Nanobody substitutions against an archaeal ribosomal protein L30

The starting design is a 113-residue nanobody (VHH) modelled against 50S ribosomal protein L30 from Candidatus Woesearchaeota. The structures and binding effects described here are all computed, and none has been measured. Residues are numbered sequentially along each chain, not by an antibody scheme.

Target sequence: MADGEDQIAEIKKNLKEDKIVIGTKEVMRELQKGGLSKIFFASNPSAKTEGDISSYARVIGCPTEKLAIPNDELGTVCKKQFFISVVGIKK

Starting nanobody: EVQLVESGGGVVQPGGSLRLSCVASRITDSLSIMAWYRQTPGNQRDWLATINSEGRTSYADSVKGRFTVSRDNAKNTVYLQMNSLRPEDTALYYCRDDDYDYWGQGTLVTVSS

Predicted structure:
């Protein structure tokens, strides 16, 4: 068992259920509404993205985790040709 | 707030080349994920290429092998080298910051004989 595989499996499950929010702007919007249960960062988000979201997530009490995969691989996990630095899981 | 300005568009003949530039201003840190899109009248914007801060790239099948995205992080600039241009490449070309969904105003590329 690899913890990274559990994280990826969680993302894939929620993607299938249409509960994934993709990208800094959308994650911040949903986080501000209190609509997220968890946030995953790729291994290489920009400092601004990681800082902005982590600061607000701490205030709200939304857990954040950092994946071992970079934003190009996270894009592939989410079935996008573009790259993804952060996703959120909807409550 | 980030501003993106595209430049380098123009009129070229089929088979020609152009290099587009996208300069980001008013940023306090490096942009992570940058992309190029294009749009023809009456259509949605089509994704073309993406580049991250480490220089990894991805391309749409329609431009793979002809277009190359690159970046100069010290200048906060992203480039799109377009080779072997075809009339169907005629479009308004946009640069986008994928993290915060900032868009430039676009630069027009016309490929005509």

All three CDRs meet the target. In CDR1, S32 rests against target S46 and hydrogen bonds to target N71, while I33 lies against target N71, F83 and I84. CDR2 residues T50, N52, R56 and S58 surround F83, part of a target loop, and framework W47 touches nearby target Q81. Binder N52, E54 and S58 hydrogen bond to target N71, N44 and the Q81 backbone, respectively, and binder R56 forms a salt bridge with target D72.

CDR3 faces a largely helical patch. Binder D99 bonds to target T24, K25 and S85, binder Y100 lies against target T24 and K48 and bonds to target D52, and binder D101 pairs with target K25. The starting design is the first running best.

Mutant 1. D99I, in CDR3, is predicted to diminish binding sharply. The aspartate hydrogen bonds to target S85, and its backbone bonds to target T24 and K25. With isoleucine, the nanobody has no reliable modelled placement. A branched hydrocarbon cannot accept the serine's hydrogen bond and is probably ill suited to such polar surroundings. D99 stays.

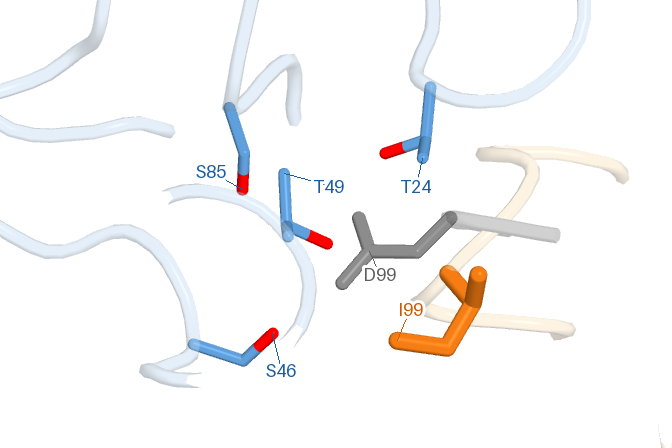
Binder substitution D99I near target T24, S46, T49 and S85, with the old side chain gray, the new one orange and target residues blue. In every panel, a dashed line is a polar contact in that particular model; the description keeps to bonds found in a majority of the models.

Mutant 2. I51N in CDR2, with D98Y and Y100L in CDR3, brings a large predicted drop in binding. Binder I51 and D98 only graze target F83 and F82, respectively, whereas Y100 has a substantial footing on target T24, K48 and D52. The mutant's docking is too uncertain to give new contacts. Leucine lacks both the ring and the hydroxyl of tyrosine, which may matter, but the other substitutions could also be responsible. None is kept.

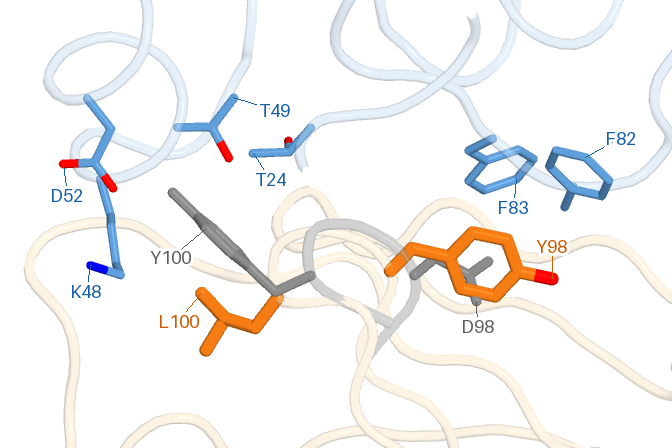
Y100L and D98Y, with the mutant laid onto the earlier design's pose, near target T24, K48, D52, F82 and F83.

Mutant 3. Y100W, in CDR3, is predicted to boost binding. Tryptophan keeps the contacts with target T24 and K48, spreads onto T49 and D52, and trades the hydrogen bond to D52 for one to T49. Binder D99 also gains a hydrogen bond to target T24. The larger indole probably covers this helical surface more fully while still offering a hydrogen-bond donor. This mutant becomes the running best.

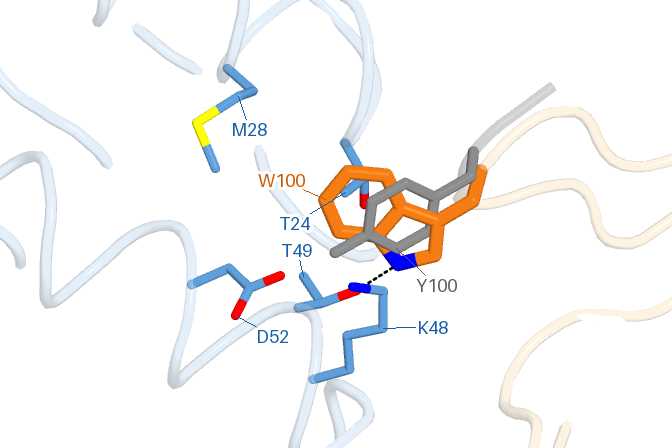
Y100W among target T24, M28, K48, T49 and D52.

Mutant 4. Combining T57N in CDR2 with D98S and D99Y in CDR3 is predicted to diminish binding greatly. Binder T57 just brushes target F83, and D98 has no persistent contact, but D99 is tied to target T24, K25 and S85. No dependable complex emerges for the mutant. Given mutant 1, replacing the small carboxylate with a bulky ring is the likeliest cause, though it is not tested alone. The running best stands.

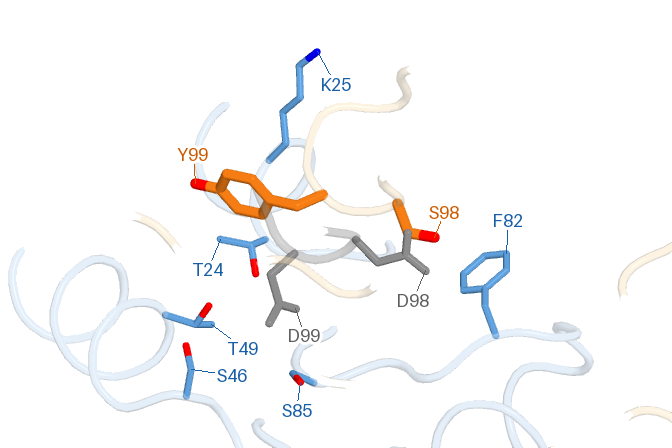
D99Y and D98S near target T24, K25, F82 and S85.

Mutant 5. With I33V in CDR1, predicted binding diminishes. Isoleucine reaches target N71, F83 and I84, while valine, shorter by a methylene, reaches only F83. Binder D99 also loses a hydrogen bond to target T24. Both side chains are hydrophobic and branched, so the difference appears to be reach. I33 is retained.

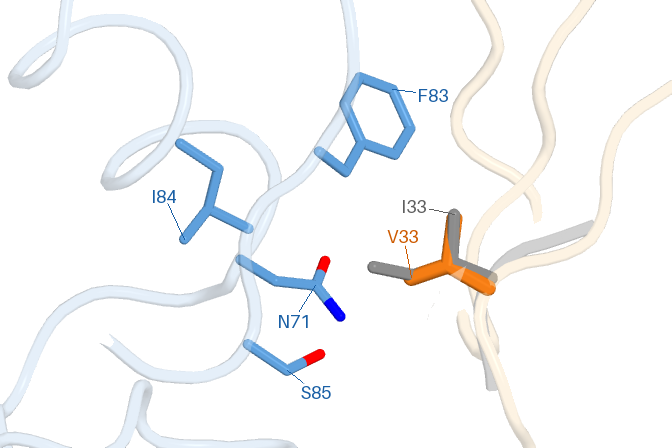
I33V beside target N71, F83 and I84.

Mutant 6. S32K, N52T and D99K, one in each CDR, are together predicted to diminish binding severely. Before the change, binder S32 sits against target S46, binder N52 bonds to target N71 and touches F83, and binder D99 bonds to target T24, K25 and S85. Afterwards the model cannot settle on a placement. Long, positive lysines may fit poorly at short polar positions, and threonine may fall short of target N71, but these effects cannot be separated. All are discarded.

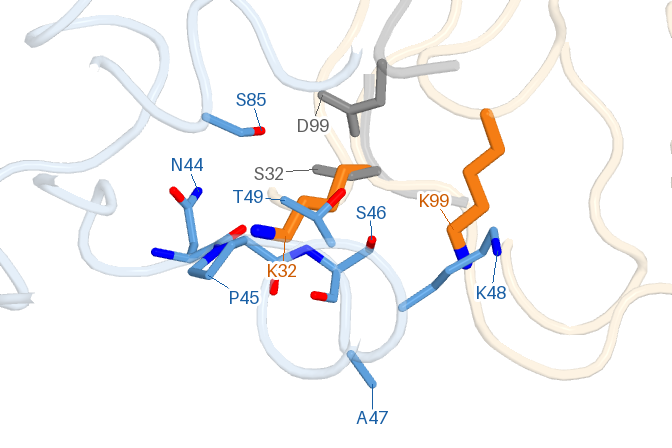
D99K and S32K, with the mutant laid onto the earlier design's pose, near target N44, S46, T49 and S85.

Mutant 7. T28D and S32A in CDR1, with D101G in CDR3, are predicted to boost binding. Binder position 28 has no lasting contact before or after, and alanine at 32 rests against target S46 as serine did. Glycine at 101 gives up the salt bridge to target K25, and binder D29 leaves target A47. These contacts do not explain the gain, though they suggest that the K25 salt bridge is dispensable. All three substitutions pass into the running best.

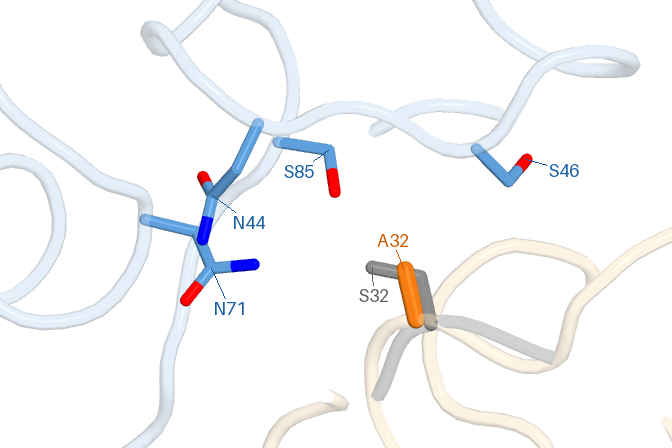
S32A near target N44, S46, N71 and S85.

Mutant 8. The CDR1 substitution S30F is predicted to diminish binding. Serine and phenylalanine both make only glancing contact with target S46, so the contacts leave the loss unexplained. The ring may simply add exposed hydrophobic surface without finding a partner. S30 stays.

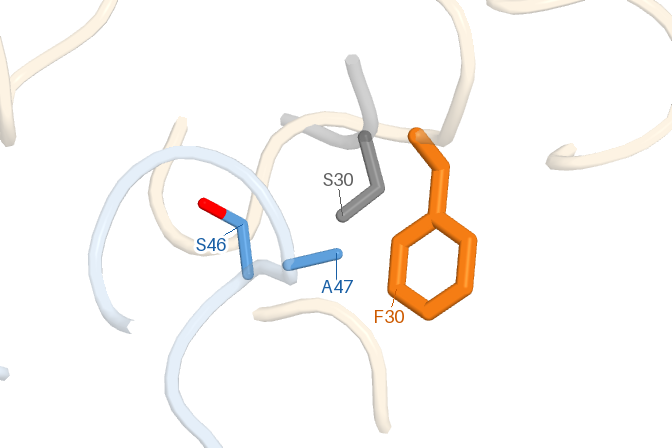
S30F near target S46 and A47.

Mutant 9. L31I and A32D in CDR1, with W100Y in CDR3, diminish predicted binding. Neither residue at binder position 31 holds a steady contact. Aspartate at 32 exchanges the contact with target S46 for a hydrogen bond to N71. In the running best, W100 covers target T24, M28, K48, T49 and D52. Tyrosine lies against only T24 and K48, although it bonds to D52 and the backbone of K48 and T49. Binder D99 also loosens its hold on target T24. In line with mutant 3, broad ring contact seems more valuable than extra hydrogen bonds, though the CDR1 changes may contribute. Nothing is carried forward.

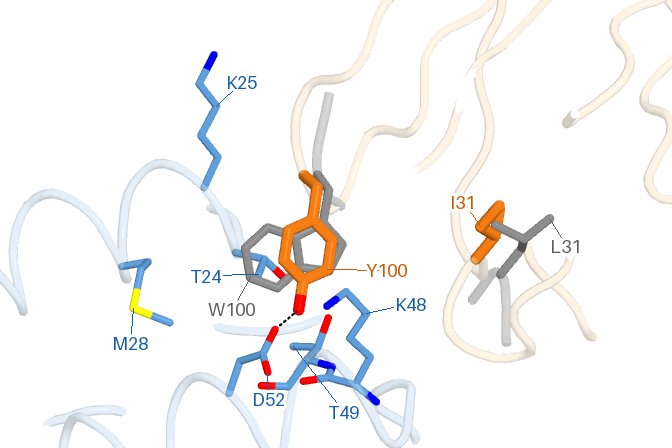
W100Y and L31I, with target T24, M28, K48, T49 and D52.

Mutant 10. D29K and I33V in CDR1, plus Y59G in CDR2, are predicted to diminish binding steeply. Binder D29 lies against target K48, and the lysine replacing it loses that contact, perhaps through charge repulsion. Valine at 33 again keeps target F83 but misses N71 and I84. Glycine at 59 removes a light touch on target Q81. The drop exceeds that for I33V in mutant 5, suggesting a further cost from the other substitutions. The running best is unchanged.

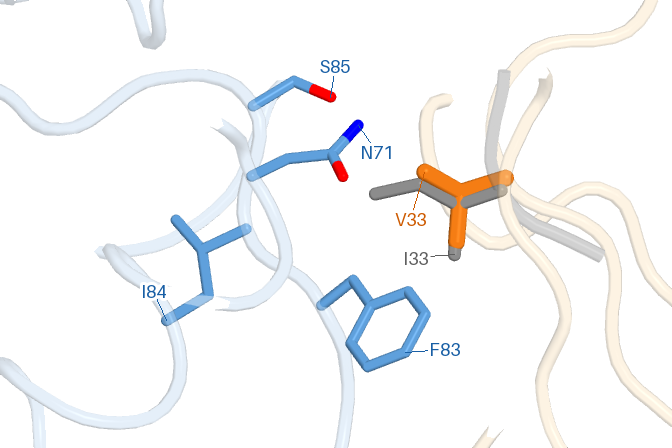
I33V with target N71, F83, I84 and S85.

Mutant 11. For A32L, E54L and W100S, spread across the three CDRs, the prediction is greatly diminished binding. The original residues provide, in order, contact with target S46, a hydrogen bond to target N44, and wide coverage of the helical patch around target T24 and T49. No trustworthy docked structure remains. Serine cannot fill the indole's place, leucine cannot reproduce the glutamate's bond, and leucine at 32 may crowd the target loop. Any of these could contribute, and the set is dropped.

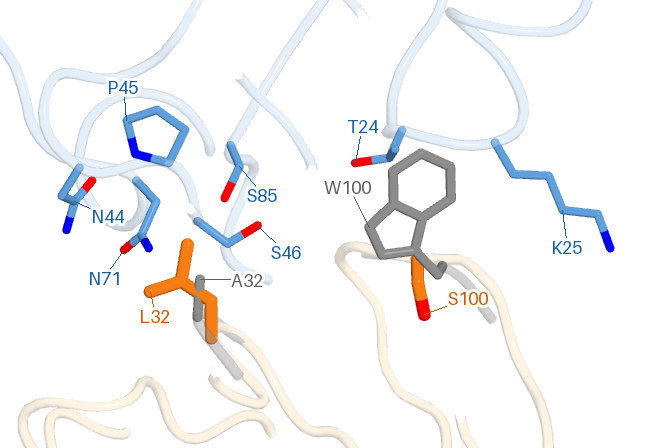
W100S and A32L near target T24, K25, N44, S46 and N71.

Mutant 12. A32Y in CDR1, with R56S and Y59R in CDR2, is predicted to diminish binding markedly. Tyrosine at 32 extends beyond target S46 to P45 and N44, hydrogen bonding to the latter, and the backbone of binder R59 bonds to target Q81. However, serine at 56 keeps only the contact with target F83, losing the salt bridge to D72, and binder I33 slips off target I84. These losses plausibly outweigh the additions, with the large tyrosine perhaps displacing its neighbour. None is adopted.

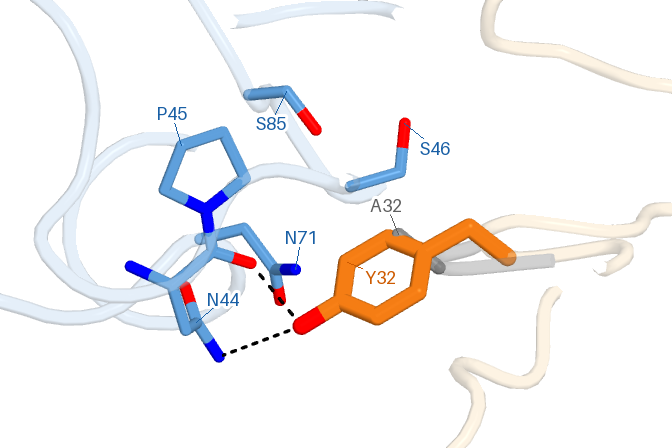
A32Y beside target N44, P45, S46 and N71.

Mutant 13. S53A, in CDR2, boosts predicted binding. Neither serine nor alanine makes sustained contact with the target. The visible change is in CDR1, where binder D28, introduced in mutant 7, now lies against target K48 and forms a salt bridge with it. A small shift in loop shape or docking could account for this, but the link is uncertain. A53 joins the running best.

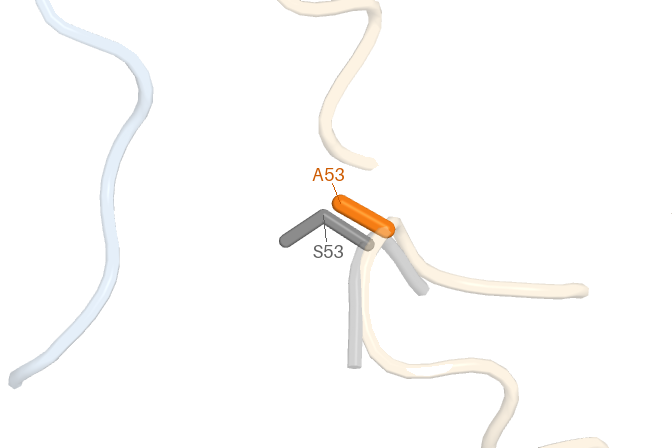
S53A, with no target residue close enough to be drawn.

Mutant 14. A large loss of binding is predicted for T50F, in CDR2. Threonine touches target F83, and phenylalanine touches both F82 and F83. Binder E54 gains contact with target N44, but binder W47 loses target F82, binder R56 loses target F83, and binder Y59 loses its backbone bond to target Q81. Although an aromatic ring suits these phenylalanines chemically, its bulk seems to push its neighbours away from the loop. T50 stays.

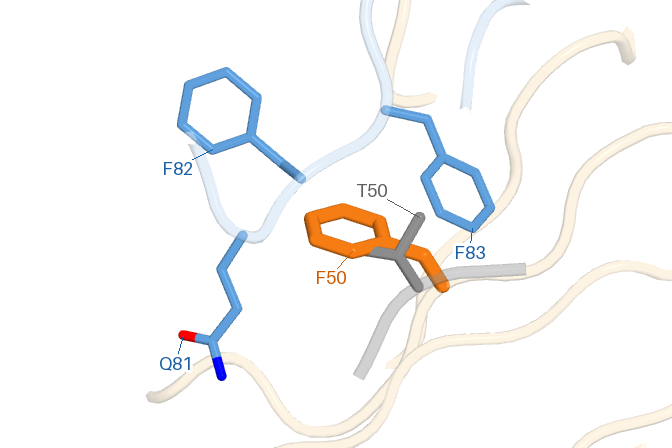
T50F against target Q81, F82 and F83.

Mutant 15. I33V, R56Y and D99E, one per CDR, are predicted to diminish binding heavily. Valine again misses target N71 and I84. Tyrosine at 56 lies against target D72 and F83 but cannot form a salt bridge. The longer glutamate at 99 keeps bonds to target K25 and S85, adds bonds to S46 and T49, and loses the bond to T24. Binder E54 gains contact with target N44, while binder D28 loses target K48 and binder W47 loses target F82. The new bonds apparently do not offset the lost salt bridges and hydrophobic contact, though glutamate's own effect is unresolved. The running best holds.

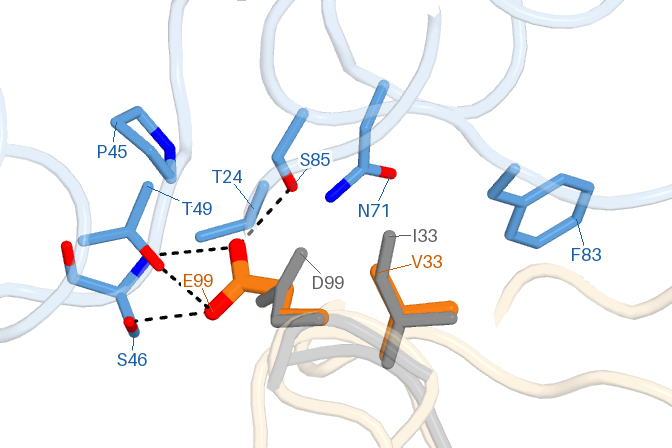
D99E and I33V near target T24, S46, T49, N71, F83 and S85.

Mutant 16. N52H, in CDR2, is predicted to diminish binding strongly. Asparagine hydrogen bonds to target N71 while lying against F83. With histidine, the model finds no convincing way to seat the nanobody. Histidine can also hydrogen bond, so its larger, rigid ring probably fails on size or geometry. N52 is retained.

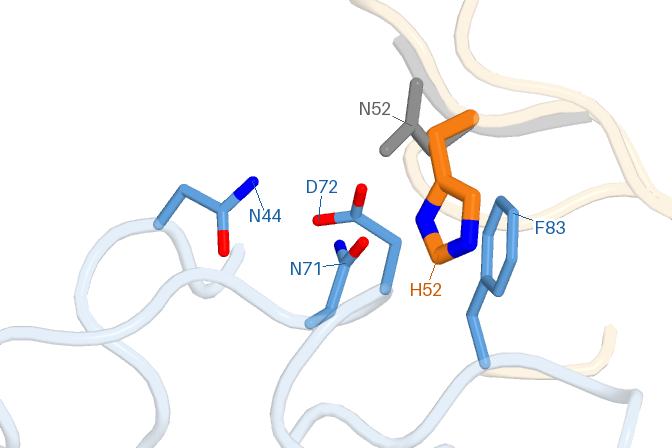
N52H, with the mutant laid onto the earlier design's pose, near target N44, N71, D72 and F83.

The best design overall is mutant 13, which carries T28D, S32A, S53A, Y100W and D101G. Its interface is modelled with confidence, and it is predicted to bind far better than the starting design.

Final nanobody: EVQLVESGGGVVQPGGSLRLSCVASRIDDSLAIMAWYRQTPGNQRDWLATINAEGRTSYADSVKGRFTVSRDNAKNTVYLQMNSLRPEDTALYYCRDDDWGYWGQGTLVTVSS

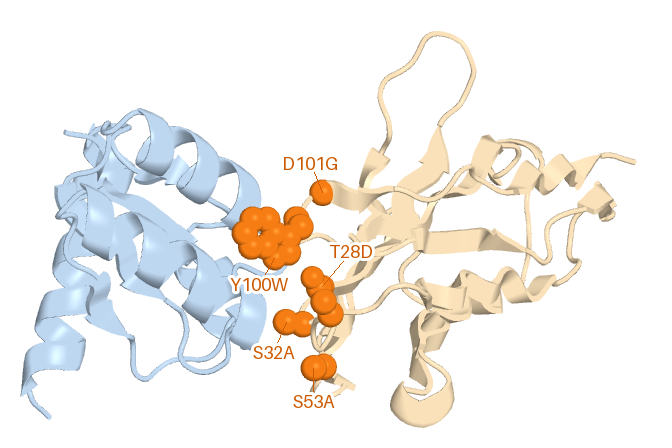
The final complex, with the target pale blue, the binder pale orange and side chains that differ from the start shown as orange spheres.

The predictions favor a binder that holds both the target's F83 loop and its helical patch around T24 and T49. At the loop, they favor isoleucine at binder position 33, long enough to reach target I84, and compact residues beside F83: threonine at 50 and asparagine at 52, which bonds to target N71. At the helical patch, they favor tryptophan at binder position 100 for broad coverage and aspartate at 99 for bonds to target T24 and S85. Alanine is also preferred to serine at binder position 53, outside the contact surface.

Evidence from combined substitutions is less certain. It favors a small residue at binder position 32, arginine at 56 opposite target D72, and acidic residues at 28 and 29 near target K48. The salt bridge to target K25 appears optional.

The predictions argue against shortening binder position 33, adding bulk at 50 or 52, placing a hydrophobic side chain at 99, or putting phenylalanine at the peripheral position 30. Extra contacts at one position appear to be worth little when neighbouring residues lose theirs.